Mutational analysis of a nanobody designed against a Saccharomycetales protein

The target, a ribosomal protein/NADH dehydrogenase domain-containing protein (possibly a single domain of it), had the sequence: MSKFVIPTALKELRFHLSQTGEASIPVRNFLTKNYPSLKTQSNYKLPILIRESYGIPPTLTARFERGEEVKTSLEGLDEAGVEKALNELLKR

The starting nanobody had the sequence: EVQLVESGGGVVQPGGSLRLSCVASRITFGLNFMAWYRQTPGNQRDWLATIDYFGTADYADSVKGRFTVSRDNAKNTVYLQMNSLRPEDTALYYCRDLDYDYWGQGTLVTVSS

Backbone model:
Amino acid sequence: MSKFVIPTALKELRFHLSQTGEASIPVRNFLTKNYPSLKTQSNYKLPILIRESYGIPPTLTARFERGEEVKTSLEGLDEAGVEKALNELLKR
Amino acid sequence: EVQLVESGGGVVQPGGSLRLSCVASRITFGLNFMAWYRQTPGNQRDWLATIDYFGTADYADSVKGRFTVSRDNAKNTVYLQMNSLRPEDTALYYCRDLDYDYWGQGTLVTVSS
């Protein structure tokens, strides 16, 4: 069974993380474990951009067709919380 | 408007080694899902290797064991380490962004005695 259901309207995911921030550790761990599944379940057509900057809180942005973007904070979430936040964006 | 720039090509004798680099010129996003290709005159570009953001790599059978793709995310750079080079490795080498289908201009590798 697929862990993620990738809607056709979704065109890009962006994860912004801090290089040194503790709040980004659960997000980095989530991505290390789940990035391959996200790529395979989107048939390698979904860009999944990971950008690390100094001193920023972790965020997730989804870009949909027609340029609509939805951004959510991942600050304070554990790995399961990150998965839930991602799946809520995927269900739009 | 991302420009990928390959470097590190040159002339090397058979059995030698070279390391190629690929950087993005625009800093608005980093290199994520990347590949190396090569092309000889009159032929299509041949896939060599793929690397994801986390360093997980896959290789064409023709280069497996001799070429290693790697990355340095702090420098926004992807590398191709080419060892045990042969005359048939002579080609123009390209990096490609597989998410957005951008290509670099290529760097020439010549393997000859």

The site on the target comprised helical residues (Arg28, Leu31, Thr32, Tyr35, Pro36, Lys39), loop residues (Tyr44, Leu46, Pro47) and a strand running from Ile48 to Glu52. All structures were predicted, and every effect was inferred by comparing modelled interfaces, without measurement. Numbering was sequential along each chain, not by an antibody scheme. Mutations were all in the binder, and each variant was built on and compared with the current lead, initially the starting nanobody.

Variant 1. Thr28Gly/Asp99Ile was computed to be strongly unfavorable. Binder Thr28 in CDR1 had made a backbone hydrogen bond to target Arg51, while Asp99 in CDR3 had formed a salt bridge with target Lys39 and packed against Pro47. The variant could not be placed reliably, perhaps because isoleucine cannot pair with lysine's charge or because glycine loosened CDR1.

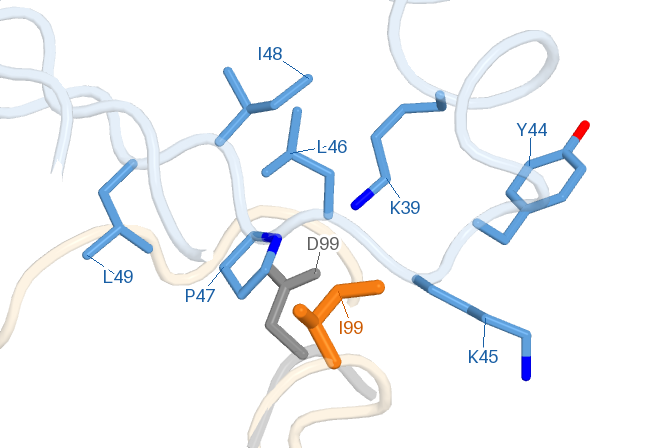
Asp99Ile overlaid on the earlier pose near target Lys39 and Pro47, with the old side chain gray, the new one orange and target residues blue. These views use one predicted model apiece and draw its polar contacts as dashes; only those that persist from model to model count as bonds in the text.

Variant 2. Phe33Tyr/Asp99Gly was expected to hurt severely. Binder Phe33 in CDR1 had rested against target Lys39 and Tyr44, so both mutations altered partners of the same lysine, one adding a hydroxyl and the other removing the carboxylate. No dependable binding mode emerged.

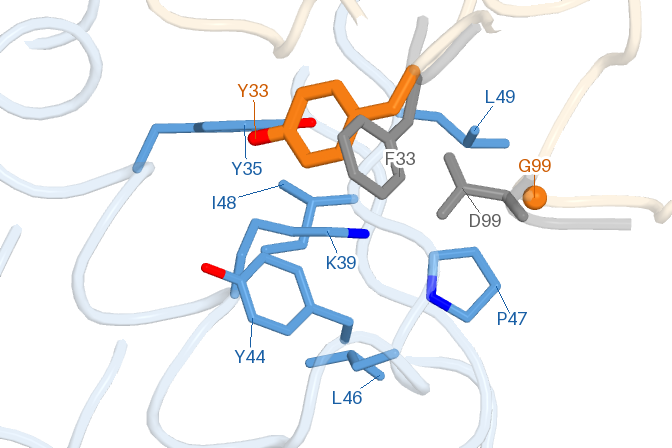
Phe33Tyr/Asp99Gly overlaid on the earlier pose near target Lys39, Tyr44 and Pro47.

Variant 3. Phe29Tyr/Gly30Ala, in CDR1, was computed to be favorable and became the current lead. Binder position 29 lost its faint contact with target Arg51, while Ala30 brushed target Ile50, with which glycine had made no stable contact. These small shifts hardly explained the gain, although alanine may have stiffened the loop.

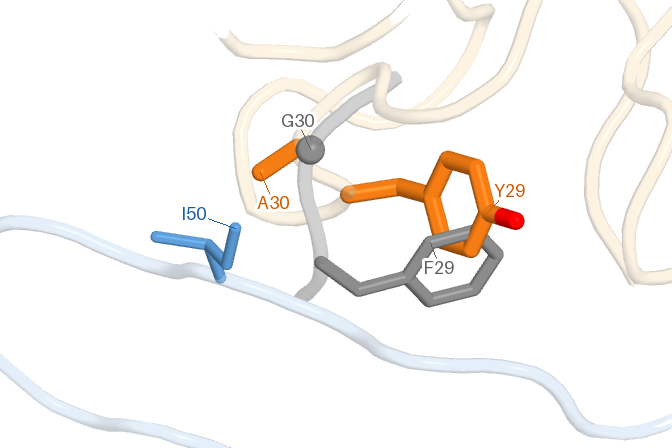
Phe29Tyr/Gly30Ala beside target Ile50.

Variant 4. Asp99Tyr/Tyr100His was expected to hurt greatly. Binder Tyr100 had hydrogen-bonded to target Glu12 and lain against Pro47 and Leu49. A smaller, more polar ring may have suited that nonpolar patch poorly, and the neighboring charge was also removed. The complex was too uncertain to assign new contacts.

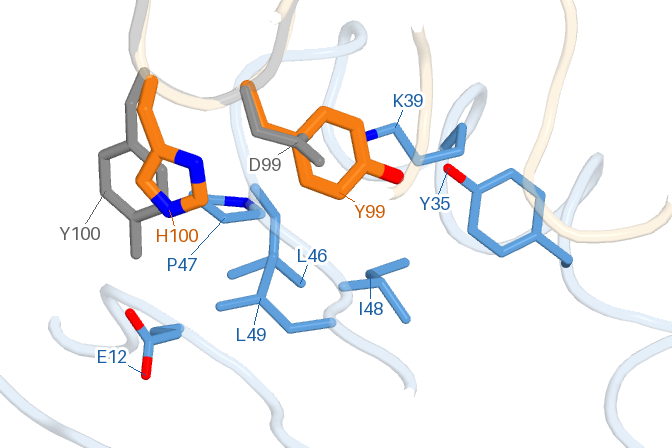
Asp99Tyr/Tyr100His overlaid on the earlier pose near target Glu12, Lys39, Pro47 and Leu49.

Variant 5. For Thr28Val/Ala30Pro, the computed effect was unfavorable. Binder Thr28, by then only grazing target Arg51, lost that contact as valine, while position 30 exchanged a light touch on target Ile50 for packing against Arg51. Proline's restricted backbone may have offset the added packing.

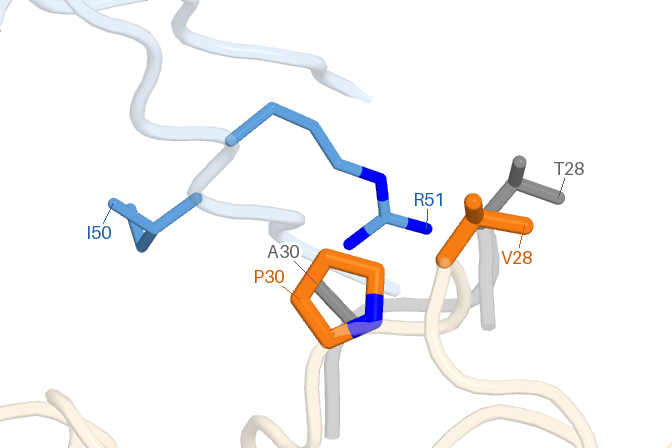
Thr28Val/Ala30Pro beside target Ile50 and Arg51.

Variant 6. Phe33Asn/Asp99Glu was computed to be highly unfavorable and gave no reliable complex. Asparagine removed the ring that had covered target Lys39 and Tyr44, and glutamate lengthened the lysine's acidic partner by one carbon. Keeping the negative charge was thus insufficient in this combination.

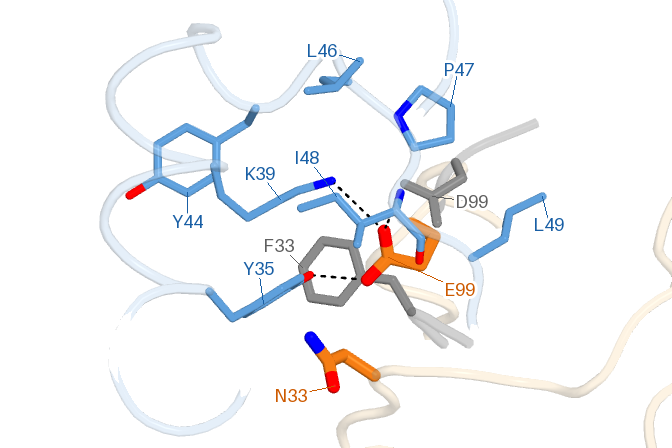
Asp99Glu/Phe33Asn near target Lys39, Tyr44 and Pro47.

Variant 7. Asn32Ser/Tyr100Phe was expected to hurt substantially. Binder Asn32 in CDR1 had packed against target Leu49 and hydrogen-bonded to the backbone of Ile50. Serine may have been too short to do the same, and phenylalanine lacked the hydroxyl that had reached target Glu12. The nanobody's position was left unresolved.

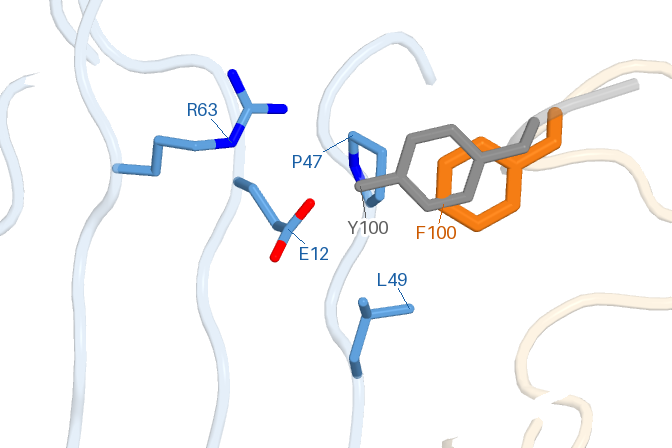
Tyr100Phe near target Glu12, Pro47 and Leu49.

Variant 8. The CDR2 pair Tyr53Thr/Phe54Tyr was computed to be very unfavorable. Binder Tyr53 had packed against target Ile50 and Glu52 and hydrogen-bonded to the latter, while Phe54 had nestled among target Leu31, Thr32, Tyr35 and Ile50. Losing one ring and adding a hydroxyl in this largely nonpolar pocket could each explain why no credible pose was found.

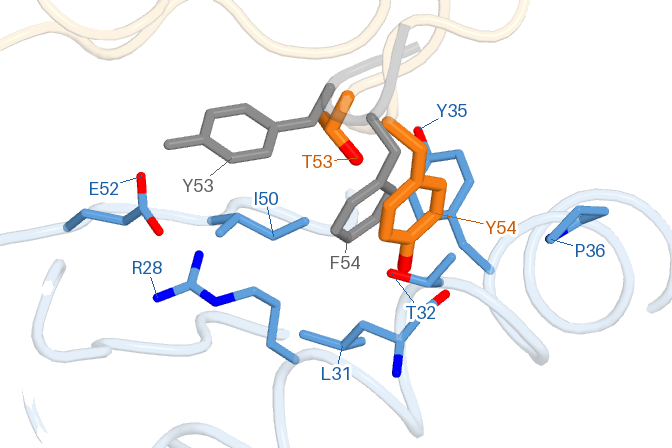
Tyr53Thr/Phe54Tyr overlaid on the earlier pose near target Leu31, Thr32, Tyr35, Ile50 and Glu52.

Variant 9. Asp52Ser/Asp99Trp was expected to hurt badly, and its placement was uncertain. Binder Asp52 in CDR2 had leaned on target Tyr35. Serine offered less surface there, and tryptophan put a bulky neutral ring where a small acid had met target Lys39.

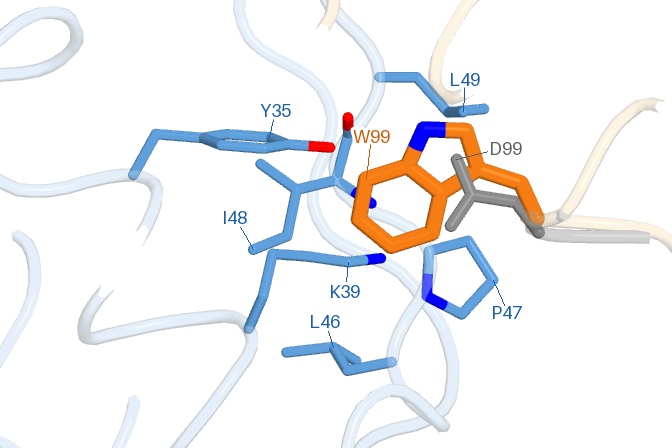
Asp99Trp overlaid on the earlier pose near target Lys39 and Pro47.

Variant 10. With Leu31Phe/Tyr100Gly, the computed effect was strongly unfavorable. Binder Leu31 had made no consistent target contact, whereas glycine removed the whole side chain covering target Pro47 and Leu49. That loss was the more obvious reason for the ill-defined complex, though phenylalanine could have disturbed CDR1.

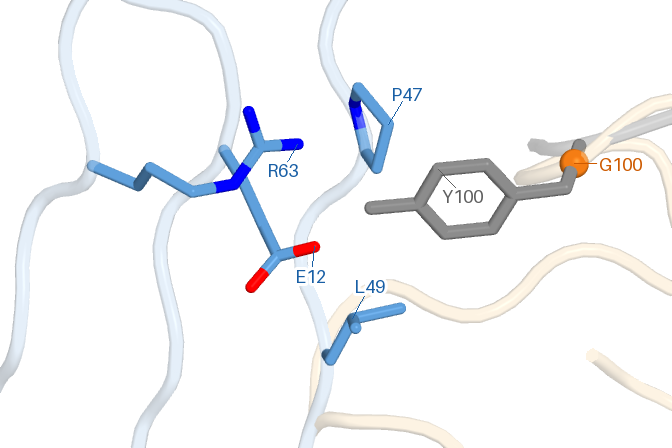
Tyr100Gly overlaid on the earlier pose near target Glu12, Pro47 and Leu49.

Variant 11. Asn32Asp/Tyr100Phe was expected to help, and both mutations were carried into the current lead. Binder Asp32, similar in shape to asparagine, kept the contacts with target Leu49 and the Ile50 backbone and added a salt bridge to Arg51. Phe100 still covered target Pro47 and Leu49 but lost the hydrogen bond to Glu12. Because variant 7 also carried Phe100, the contrast showed that aspartate was much preferred to serine at position 32.

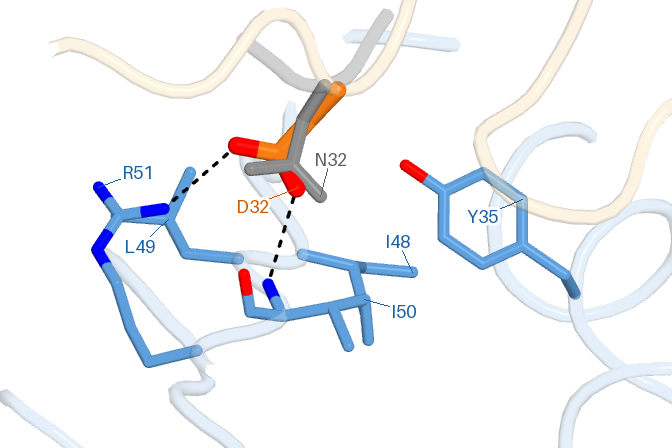
Asn32Asp beside target Leu49, Ile50 and Arg51.

Variant 12. Asp32Glu/Asp99Val was computed to be markedly unfavorable, with no trustworthy pose. Both salt-bridging residues were changed: valine could not pair with target Lys39, and glutamate may have been too long to engage both Arg51 and the Ile50 backbone.

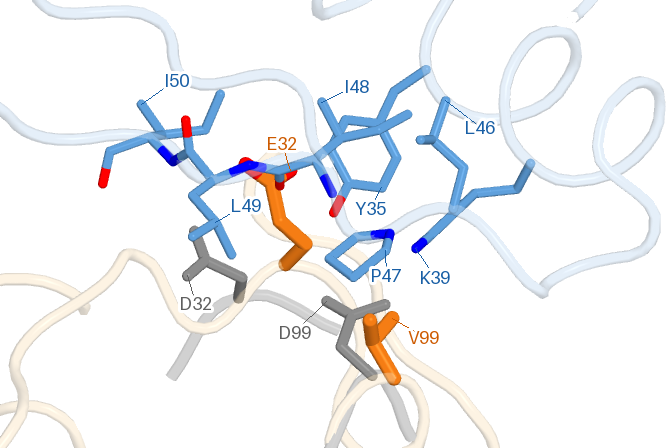
Asp32Glu/Asp99Val overlaid on the earlier pose near target Lys39, Leu49 and Ile50.

Variant 13. Asp32Ser/Tyr53Val was expected to hurt severely. Serine removed the charge facing target Arg51, and valine lacked the ring and hydroxyl that had met target Ile50 and Glu52. The nanobody could not be positioned with confidence, plausibly because two holds on the same strand were weakened.

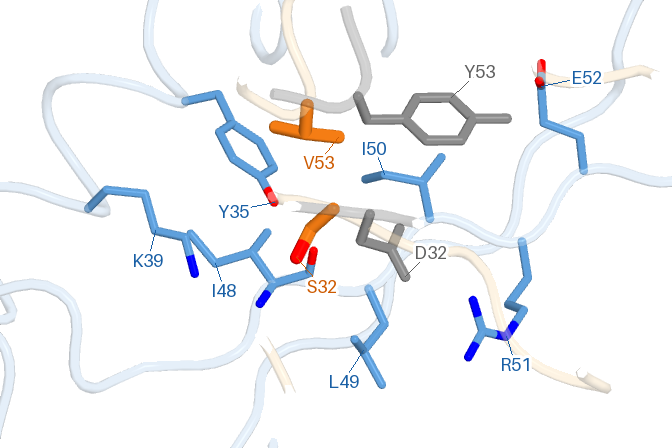
Asp32Ser/Tyr53Val overlaid on the earlier pose near target Ile50, Arg51 and Glu52.

Variant 14. Phe33Tyr/Asp52Tyr was computed to be strongly unfavorable. Binder Tyr33 kept target Lys39 but lost Tyr44. Binder Tyr52 packed against target Tyr35, as aspartate had, but the unchanged Phe54 lost its own contact with that residue, suggesting that the larger side chain crowded its neighbor.

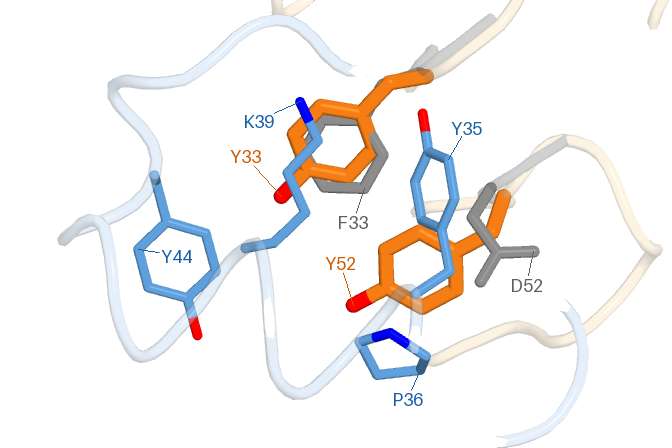
Phe33Tyr/Asp52Tyr beside target Tyr35, Lys39 and Tyr44.

Variant 15. Phe33Tyr/Phe100Tyr was expected to hurt. Binder Tyr33 touched target Tyr35 as well as Lys39 and Tyr44, while Tyr100 regained the hydrogen bond to target Glu12 and kept Pro47 but lost Leu49. The new contacts may not have repaid the lost nonpolar packing or the cost of taking hydroxyls out of water.

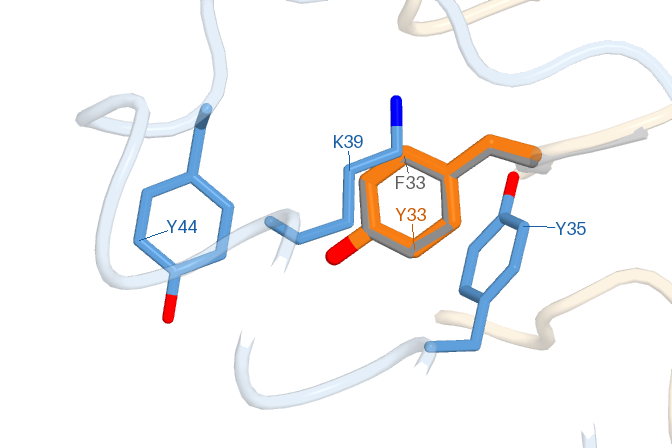
Phe33Tyr beside target Tyr35, Lys39 and Tyr44.

Variant 16. For Phe33Lys/Phe54Leu, the computed effect was highly unfavorable, and no convincing complex formed. Lysine put a positive charge where a ring had met target Lys39, probably inviting repulsion, and leucine may have underfilled the pocket between the target's helix and Ile50.

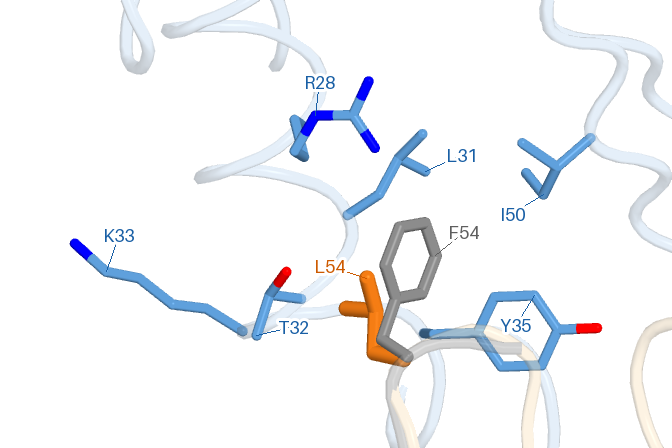
Phe54Leu overlaid on the earlier pose near target Leu31, Thr32, Tyr35 and Ile50.

Variant 17. Ala30Gly/Asp32Asn, which restored two starting residues, was expected to hurt greatly. Binder Asn32 retained the contacts with target Leu49 and the Ile50 backbone but lost the salt bridge to Arg51, and Gly30 brushed only Ile50 where alanine had also grazed Arg51. The missing charge pair was the clearest change, though loop flexibility may have contributed.

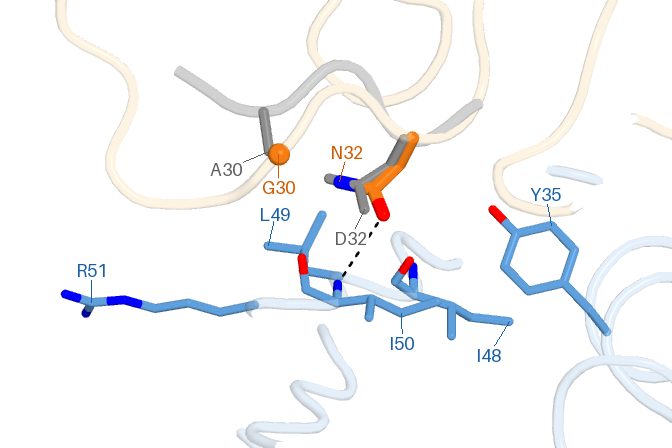
Ala30Gly/Asp32Asn beside target Leu49, Ile50 and Arg51.

The best design overall was variant 11, carrying Phe29Tyr/Gly30Ala/Asn32Asp/Tyr100Phe. It was computed to be far more favorable than the starting nanobody, with moderate confidence in the predicted interface. Its sequence was: EVQLVESGGGVVQPGGSLRLSCVASRITYALDFMAWYRQTPGNQRDWLATIDYFGTADYADSVKGRFTVSRDNAKNTVYLQMNSLRPEDTALYYCRDLDFDYWGQGTLVTVSS

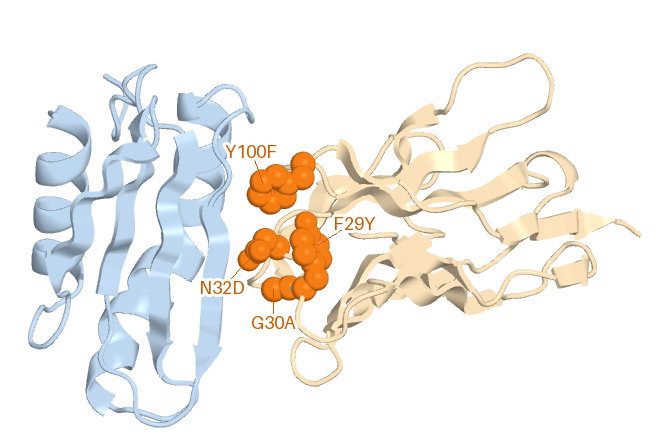
The final complex, with the target pale blue, the binder pale orange and side chains differing from the start as orange spheres.

Overall, the predictions favored two short acids on the binder: Asp32, engaging target Arg51 and the Ile50 backbone, and Asp99, paired with target Lys39. They also favored aromatic cover from binder Phe33 on target Lys39 and Tyr44, Tyr53 on Ile50 and Glu52, Phe54 between the helix and Ile50, and Phe100 on Pro47 and Leu49, with compact Asp52 against target Tyr35. Binder Tyr29 and Ala30 were retained but contributed little direct contact. The predictions disfavored variants that neutralized or lengthened either salt-bridging acid, shrank the rings, added hydroxyls to the interface phenylalanines, or placed proline at binder position 30, bulk at 52 or positive charge at 33. Because mutations were always made in pairs, most preferences at individual positions remained inferences.